Client: My target is a TIR domain-containing protein from Pocilloporidae.

Target sequence: MQYILFLYAESDKDEAEALKDYLQGKLRSFAELRNVGDAIAGEQEFTWELRRSHCVVLIVSRLSSSLIQNKRQEVEDEFVTFDGKVVHDEFKENKELLERLIIVSFTERNRNDWIPDGFDERKIFCLKAGV

Starting minibinder: MELEKLKELWDRFFEEENDERSLDLLYEVARKLSPEEKIEFTIYAFSKLSGKDFSDPKSLRFLAYSVLIFFKEDIAEGKIEFKEEN

This is the structural model for those sequences.
Amino acid sequence: MQYILFLYAESDKDEAEALKDYLQGKLRSFAELRNVGDAIAGEQEFTWELRRSHCVVLIVSRLSSSLIQNKRQEVEDEFVTFDGKVVHDEFKENKELLERLIIVSFTERNRNDWIPDGFDERKIFCLKAGV
Amino acid sequence: MELEKLKELWDRFFEEENDERSLDLLYEVARKLSPEEKIEFTIYAFSKLSGKDFSDPKSLRFLAYSVLIFFKEDIAEGKIEFKEEN
Repeated sequence: MQYILFLYAESDKDEAEALKDYLQGKLRSFAELRNVGDAIAGEQEFTWELRRSHCVVLIVSRLSSSLIQNKRQEVEDEFVTFDGKVVHDEFKENKELLERLIIVSFTERNRNDWIPDGFDERKIFCLKAGV
Repeated sequence: MELEKLKELWDRFFEEENDERSLDLLYEVARKLSPEEKIEFTIYAFSKLSGKDFSDPKSLRFLAYSVLIFFKEDIAEGKIEFKEEN
């Protein structure tokens, strides 16, 4: 089973789920699109889900970037949807996994947005009207 | 004809496993082709992928790239509304 994993913070849920449904329709039965918020059971399970994913779509926003950068002061517990440390460490240390990363933003790019060093700009999509 | 030239380049770059040029080509398609021509290119490119093995992670990524690159404006305008033919 081929998987596309969607990572997003709760504040981006509506737009992320709409994009996920759109992509699922275009991809039909060739891949299963999953979000980690529905399947998180522990750190080992999340790391395994990342590594087995054929593609990872990360929705980058202020909140998701704060989760990945471990900025506690900007993230309330009720909005945590995935383990940001695992994301940070895996994409920084695993080049094969980094090649599977797609970055999507529904807002204007912000200097505080987390984007891996040297990440291919052609794999970053700003889906805000007028941008 | 621009559409046919881009299809020939796709065959070459994708068969050569040149990911960099294949990705650049998708952006060129989005820039140069009309909406109708993008659809025709997408169908052509998908037929090549289906004939090669959809279990390949690279093929899935390029399909996702195509959707995001070709339909960016529709998605950005809040038309993330979905019509399934499943």

Consultant: The structures are models, so every effect on binding is a prediction rather than a measurement.

Client: In the first round, is the binder mutation P57D predicted to enhance binding?

Consultant: No, it reduces predicted binding. P57 begins the binder's helix 4 and rests against target H54. With aspartate, the model finds no reliable placement for the binder. Proline's rigid ring may help set up the helix.

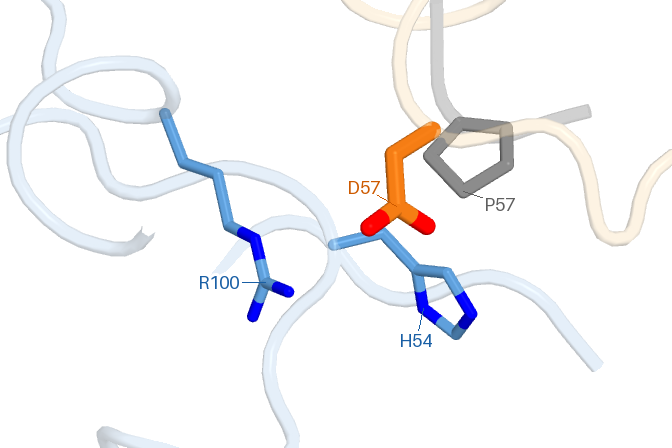
P57D near target H54 and R100, with the old side chain gray, the new one orange and target residues blue. Only one of the repeated predictions is pictured each time, with dashes for its possible hydrogen bonds; only those that persist from model to model count as bonds in the text.

Client: Relative to the running best, still the starting design, would L23A be expected to raise or lower binding?

Consultant: Lower it, most likely, and by a lot. L23, in the binder's helix 2, lies against target R122 and K123, and alanine leaves the docking uncertain. Leucine probably covers the greasy stems of those charged side chains, which a methyl group cannot do.

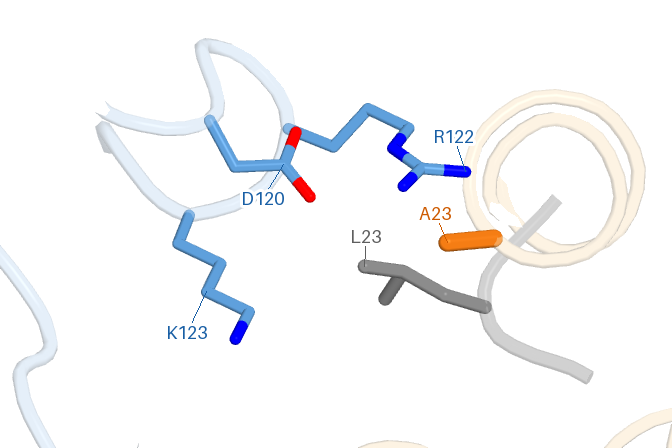
L23A laid onto the earlier design's pose, near target D120, R122 and K123.

Client: I'm curious whether I80D leaves the target bound more firmly.

Consultant: Yes, more firmly in the prediction, so it joins the running best. This helix 4 position trades target A18 and Y22 for A129. Elsewhere, binder A76 loses its backbone hydrogen bond to target A129, and binder D19 approaches the like-charged target E99. These contacts don't explain the gain.

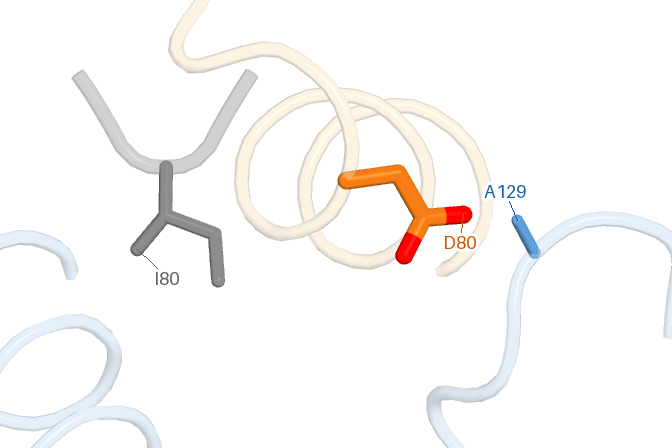
I80D near target A129, with the old binder laid onto the new pose.

Client: Is Y27F/F71A likely to make the binder stickier?

Consultant: No, likely far less sticky, with no dependable docking. Binder Y27, in helix 2, leans on target R122 and hydrogen-bonds to its backbone, while binder F71, in helix 4, only grazes target Y22. Phenylalanine lacks the hydroxyl for that bond, a plausible cause, but the two mutations can't be separated here.

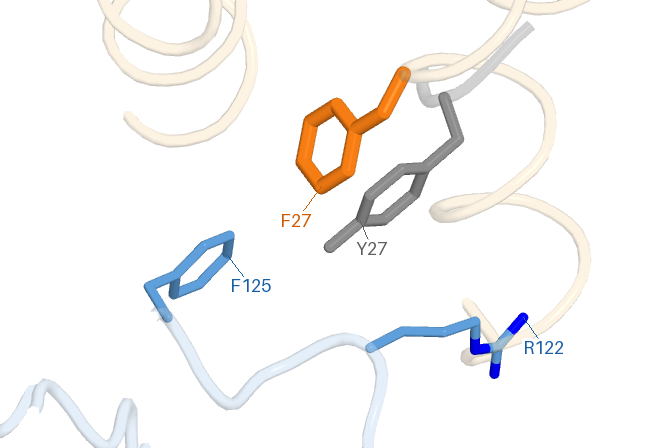
Y27F laid onto the earlier design's pose, near target R122 and F125.

Client: True or false: P57D, now on top of I80D, weakens predicted binding.

Consultant: True, it is predicted to become weaker. This time the aspartate keeps the contact with target H54 and adds a salt bridge to target R100, while binder L60 loses touch with target H54. The new charge pair apparently doesn't make up for the missing proline.

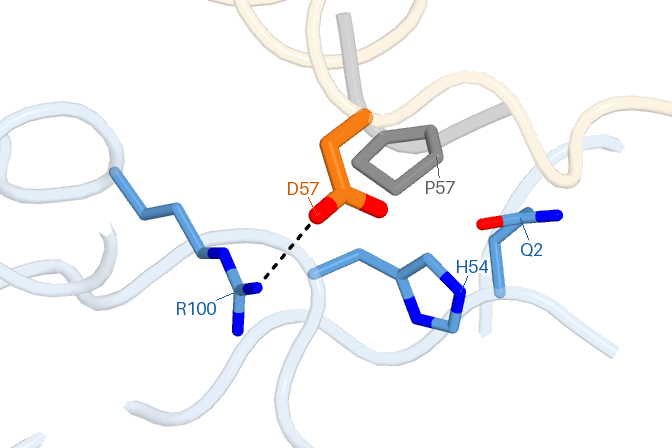
P57D with target Q2, H54 and R100.

Client: Does the A64I/Y65M variant enhance binding in the model?

Consultant: Yes, it enhances predicted binding, and both helix 4 mutations are carried forward. A64 hardly reaches target I4 and I102, whereas isoleucine nestles against both, plus C55. M65 gives up tyrosine's hydrogen bond to target K123 but still touches it and I102, and adds target F125. The binder shifts, and its L23 and Y27 lose some packing. Better coverage of the target's hydrophobic strands probably helps, though neither mutation can take the credit alone.

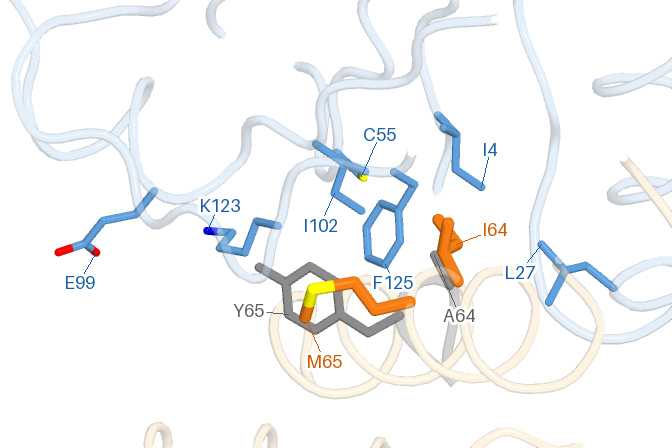
A64I/Y65M with target I4, C55, I102, K123 and F125.

Client: Relative to this running best, would L23A be expected to raise or lower binding?

Consultant: Lower it, most likely, and sharply again. Binder L23 now touches only target R122, yet shortening it still leaves the complex without a convincing arrangement. The improved helix 4 doesn't seem to make leucine dispensable.

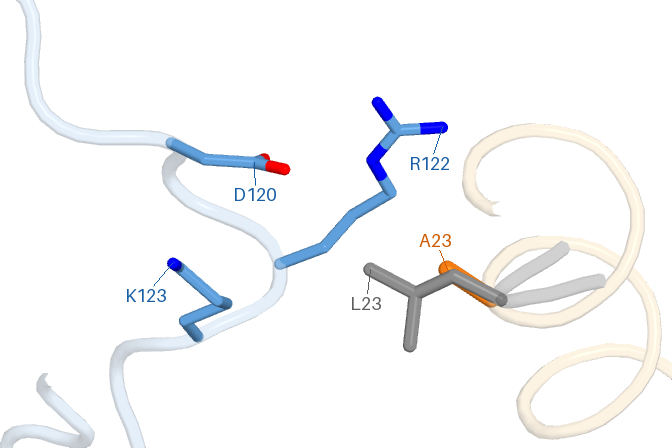
L23A with target D120, R122 and K123.

Client: I'd appreciate your insight on whether L49F holds the target more firmly.

Consultant: No, about as firmly, by prediction, so the running best stands. Neither leucine nor phenylalanine at this helix 3 position keeps a lasting contact with the target, so the ring presumably has little to add.

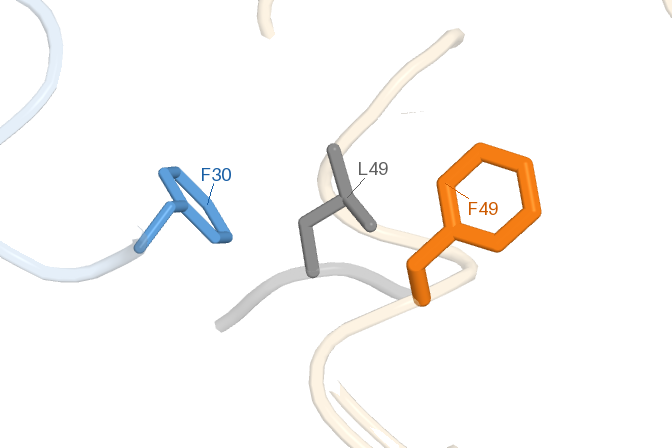
L49F near target F30.

Client: Is L23E/I75Y likely to make the binder stickier?

Consultant: No, likely much less sticky, and the model can't settle on a placement. Binder L23 lies against target R122, and binder I75, in helix 4, against target L19 and Y22. Glutamate might seem a natural partner for arginine, but it sacrifices nonpolar surface, and tyrosine may crowd its site. Either could be responsible.

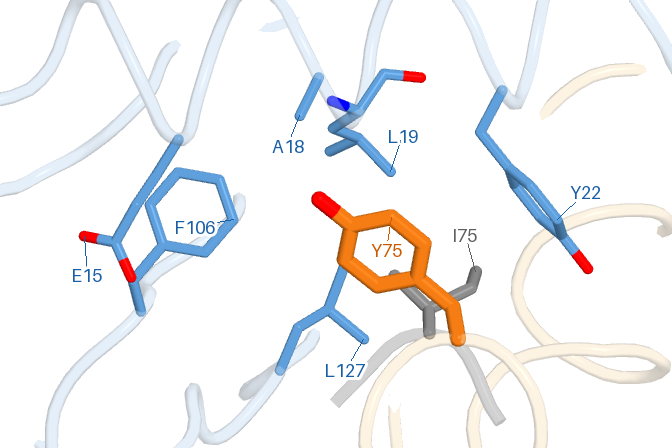
I75Y with target A18, L19, Y22, F106 and L127.

Client: True or false: I75F weakens predicted binding.

Consultant: True, it is predicted to weaken. The ring keeps isoleucine's partners, target L19 and Y22, and also reaches A18, F106 and L127. However, neighboring binder A76 loses target L127 and K128. The extra bulk may prop the helix away from that loop.

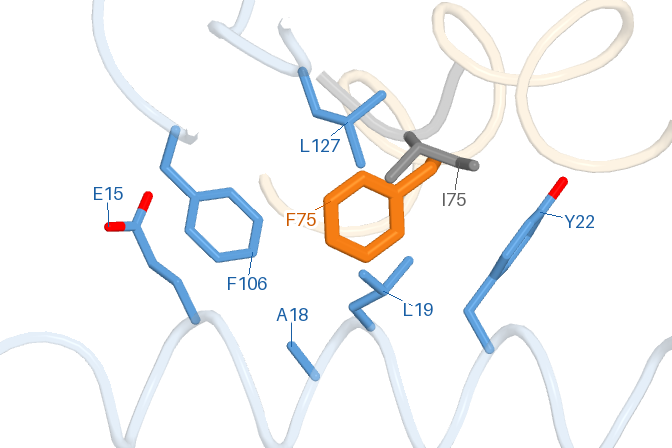
I75F with target A18, L19, Y22, F106 and L127.

Client: Is Y27W predicted to enhance binding?

Consultant: No, it reduces predicted binding. Tryptophan settles against target F125 but forfeits tyrosine's hydrogen bond to the backbone of target R122. That suggests a well-placed hydroxyl matters more here than a larger ring.

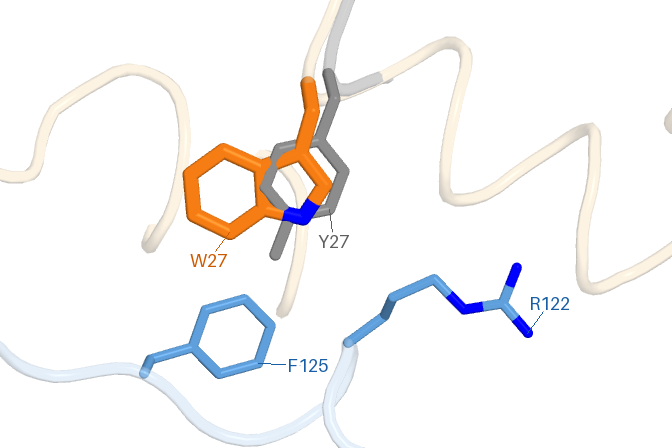
Y27W with target R122 and F125.

Client: Relative to the running best, would D56E/D80Y be expected to raise or lower binding?

Consultant: Lower it, most likely, and greatly, with no trustworthy docking. Binder D56, in the loop before helix 4, just brushes target Q2, and binder D80 now rests against target Y22. One mutation lengthens an acid and the other replaces an acid with a bulky ring. The contacts don't reveal which does the harm.

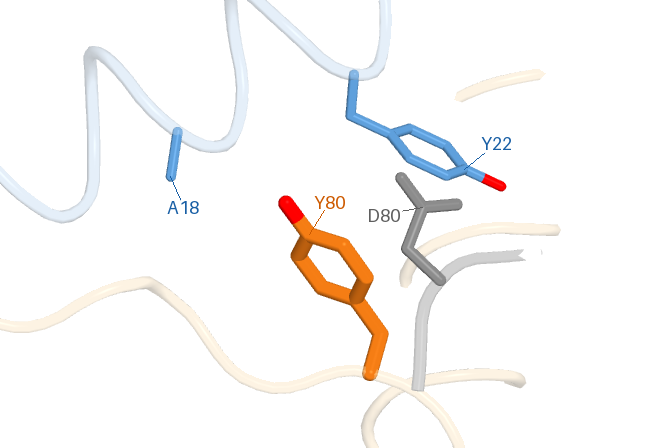
D80Y laid onto the earlier design's pose, near target A18 and Y22.

Client: I'm curious whether S50K leaves the target bound more firmly.

Consultant: Yes, more firmly in the model, and it joins the running best. Serine, in the binder's loop after helix 3, has no stable partner on the target. Lysine lies along target E32 and forms a salt bridge with it, so its length and positive charge probably both help. Binder L23 and Y27 also regain their packing against target K123 and R122, respectively, and binder F54 trades a backbone hydrogen bond to target Q2 for contact with target Y3.

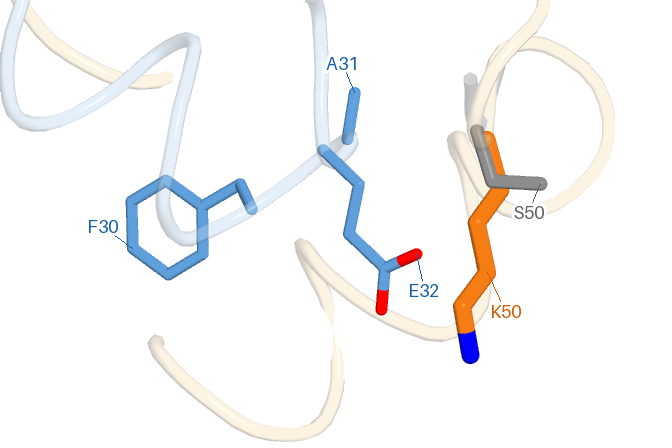
S50K with target F30, A31 and E32.

Client: Is V29W likely to make the binder stickier?

Consultant: No, likely far less sticky. Neither side chain at this helix 2 position touches the target consistently, yet the binder shifts, and its T42 and I43 come away from target F30. Tryptophan may disturb the packing between the binder's own helices, altering the face they present.

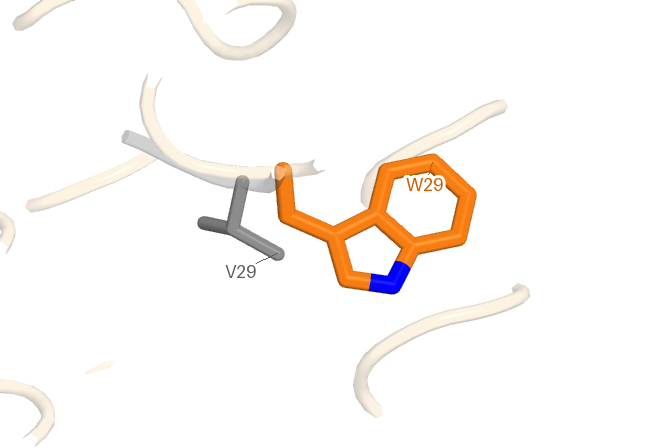
V29W, with no target residue close enough to be drawn.

Client: True or false: R61K weakens predicted binding.

Consultant: True, it is predicted to become much weaker. Binder R61, in helix 4, hydrogen-bonds to the backbone of target H54 and lies against target C55 and R100. Lysine instead bonds to the backbone of target E99, touches I102 and sits near the like-charged K123. Binder E20 also loses its backbone hydrogen bond to target R122. Arginine's reach and flat, hydrogen-bonding tip seem to matter beyond its charge.

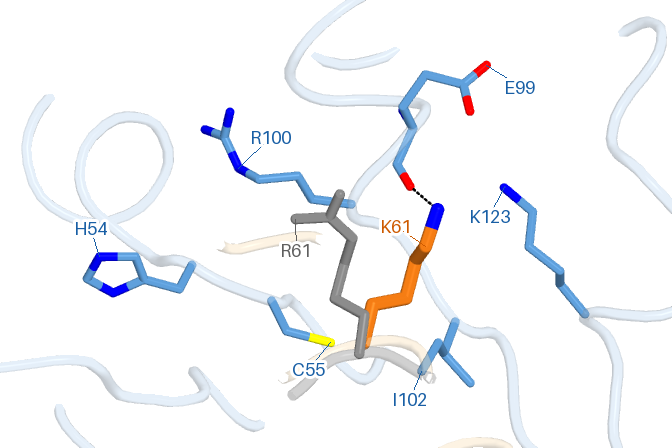
R61K with target H54, C55, E99, R100, I102 and K123.

Client: Does the K72A variant enhance binding in the model?

Consultant: No, it greatly reduces predicted binding, leaving the binder's placement in doubt. K72, in helix 4, only skims target C126 and L127, so its contacts don't account for so large a loss.

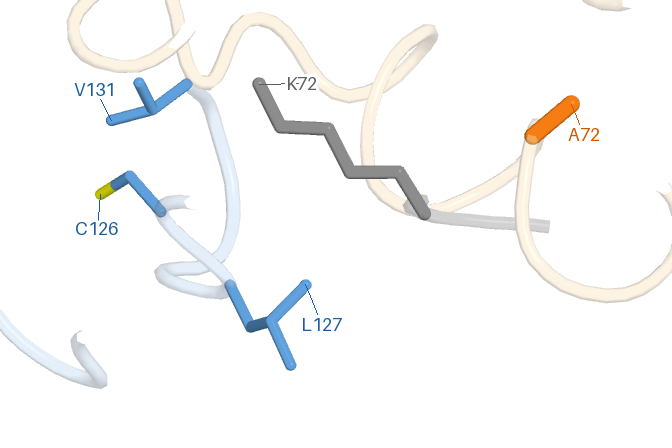
K72A laid onto the earlier design's pose, near target C126, L127 and V131.

Client: Relative to the running best, would Y27M/I69A be expected to raise or lower binding?

Consultant: Lower it, most likely, and steeply, with no clear docking. Methionine can't reproduce the hydrogen bond from binder Y27 to target R122, and alanine removes most of the helix 4 side chain that meets target F125. Both losses could contribute.

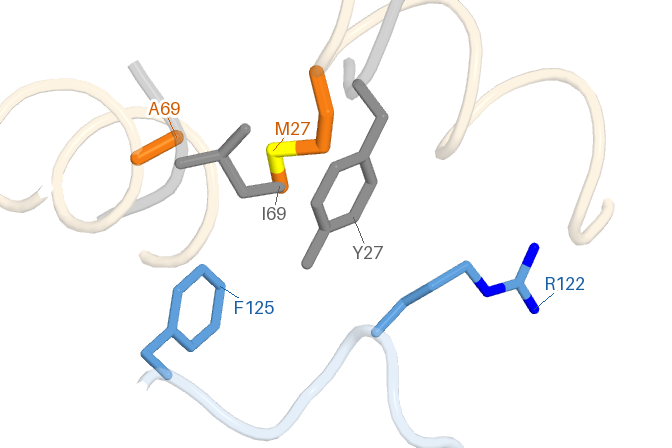
Y27M/I69A with target R122 and F125.

Client: Would S55V/P57D leave the target bound more firmly?

Consultant: No, far less firmly, according to the prediction. Binder loop residue S55 has no regular target contact, whereas valine makes a backbone hydrogen bond to target Q2. D57 keeps proline's contact with target H54 and adds a hydrogen bond to it. But binder T42 and I43 lose target F30, and binder L23 loses target K123. Local gains may come at the cost of the wider fit, though the blame can't be divided between the mutations.

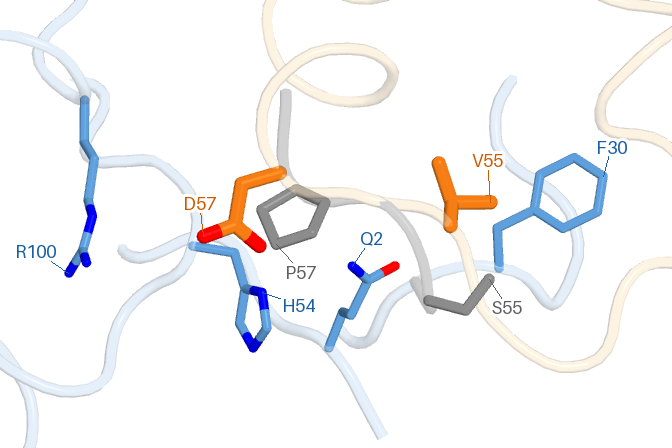
S55V/P57D with target Q2, F30, H54 and R100.

Client: Which design comes out best overall?

Consultant: The one carrying S50K/A64I/Y65M/I80D. Its predicted binding is far better than the starting design's, and its interface is modelled with confidence.

Final sequence: MELEKLKELWDRFFEEENDERSLDLLYEVARKLSPEEKIEFTIYAFSKLKGKDFSDPKSLRFLIMSVLIFFKEDIAEGKDEFKEEN

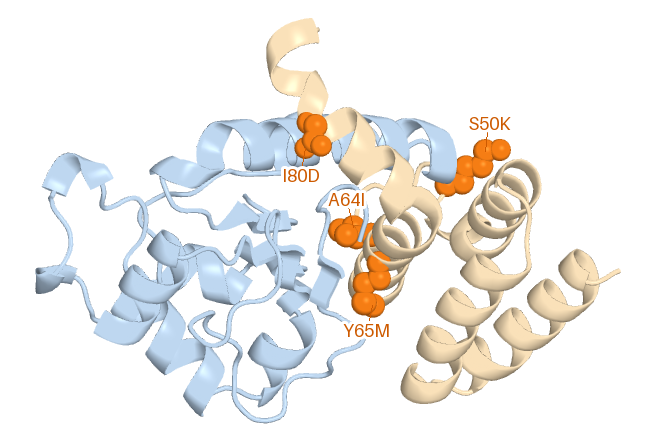
The whole final complex, with the target pale blue, the binder pale orange and side chains that differ from the start as orange spheres.

Client: So what does this target want from a binder?

Consultant: The predictions favor a largely hydrophobic helix 4, with isoleucine at 64 and methionine at 65, a pair tested only together, covering target I4, C55, I102 and F125. Binder I69 also meets target F125, binder I75 fits target L19 and Y22, and helix 3 covers target F30.

Around that core, they favor binder L23 and Y27 holding target R122 through packing and a backbone hydrogen bond, alongside salt bridges from binder E20 and D24. They also favor lysine at 50 facing target E32, and proline at 57 and arginine at 61 beside target H54. Binder K72 and D80 are preferred too, for less obvious reasons.

They disfavor trimming the binder at 23 or 72, replacing its Y27 or R61 even with similar residues, putting aspartate at 57, and adding aromatic bulk at 29 or 75. A new contact is worth little in these models if the surrounding fit suffers.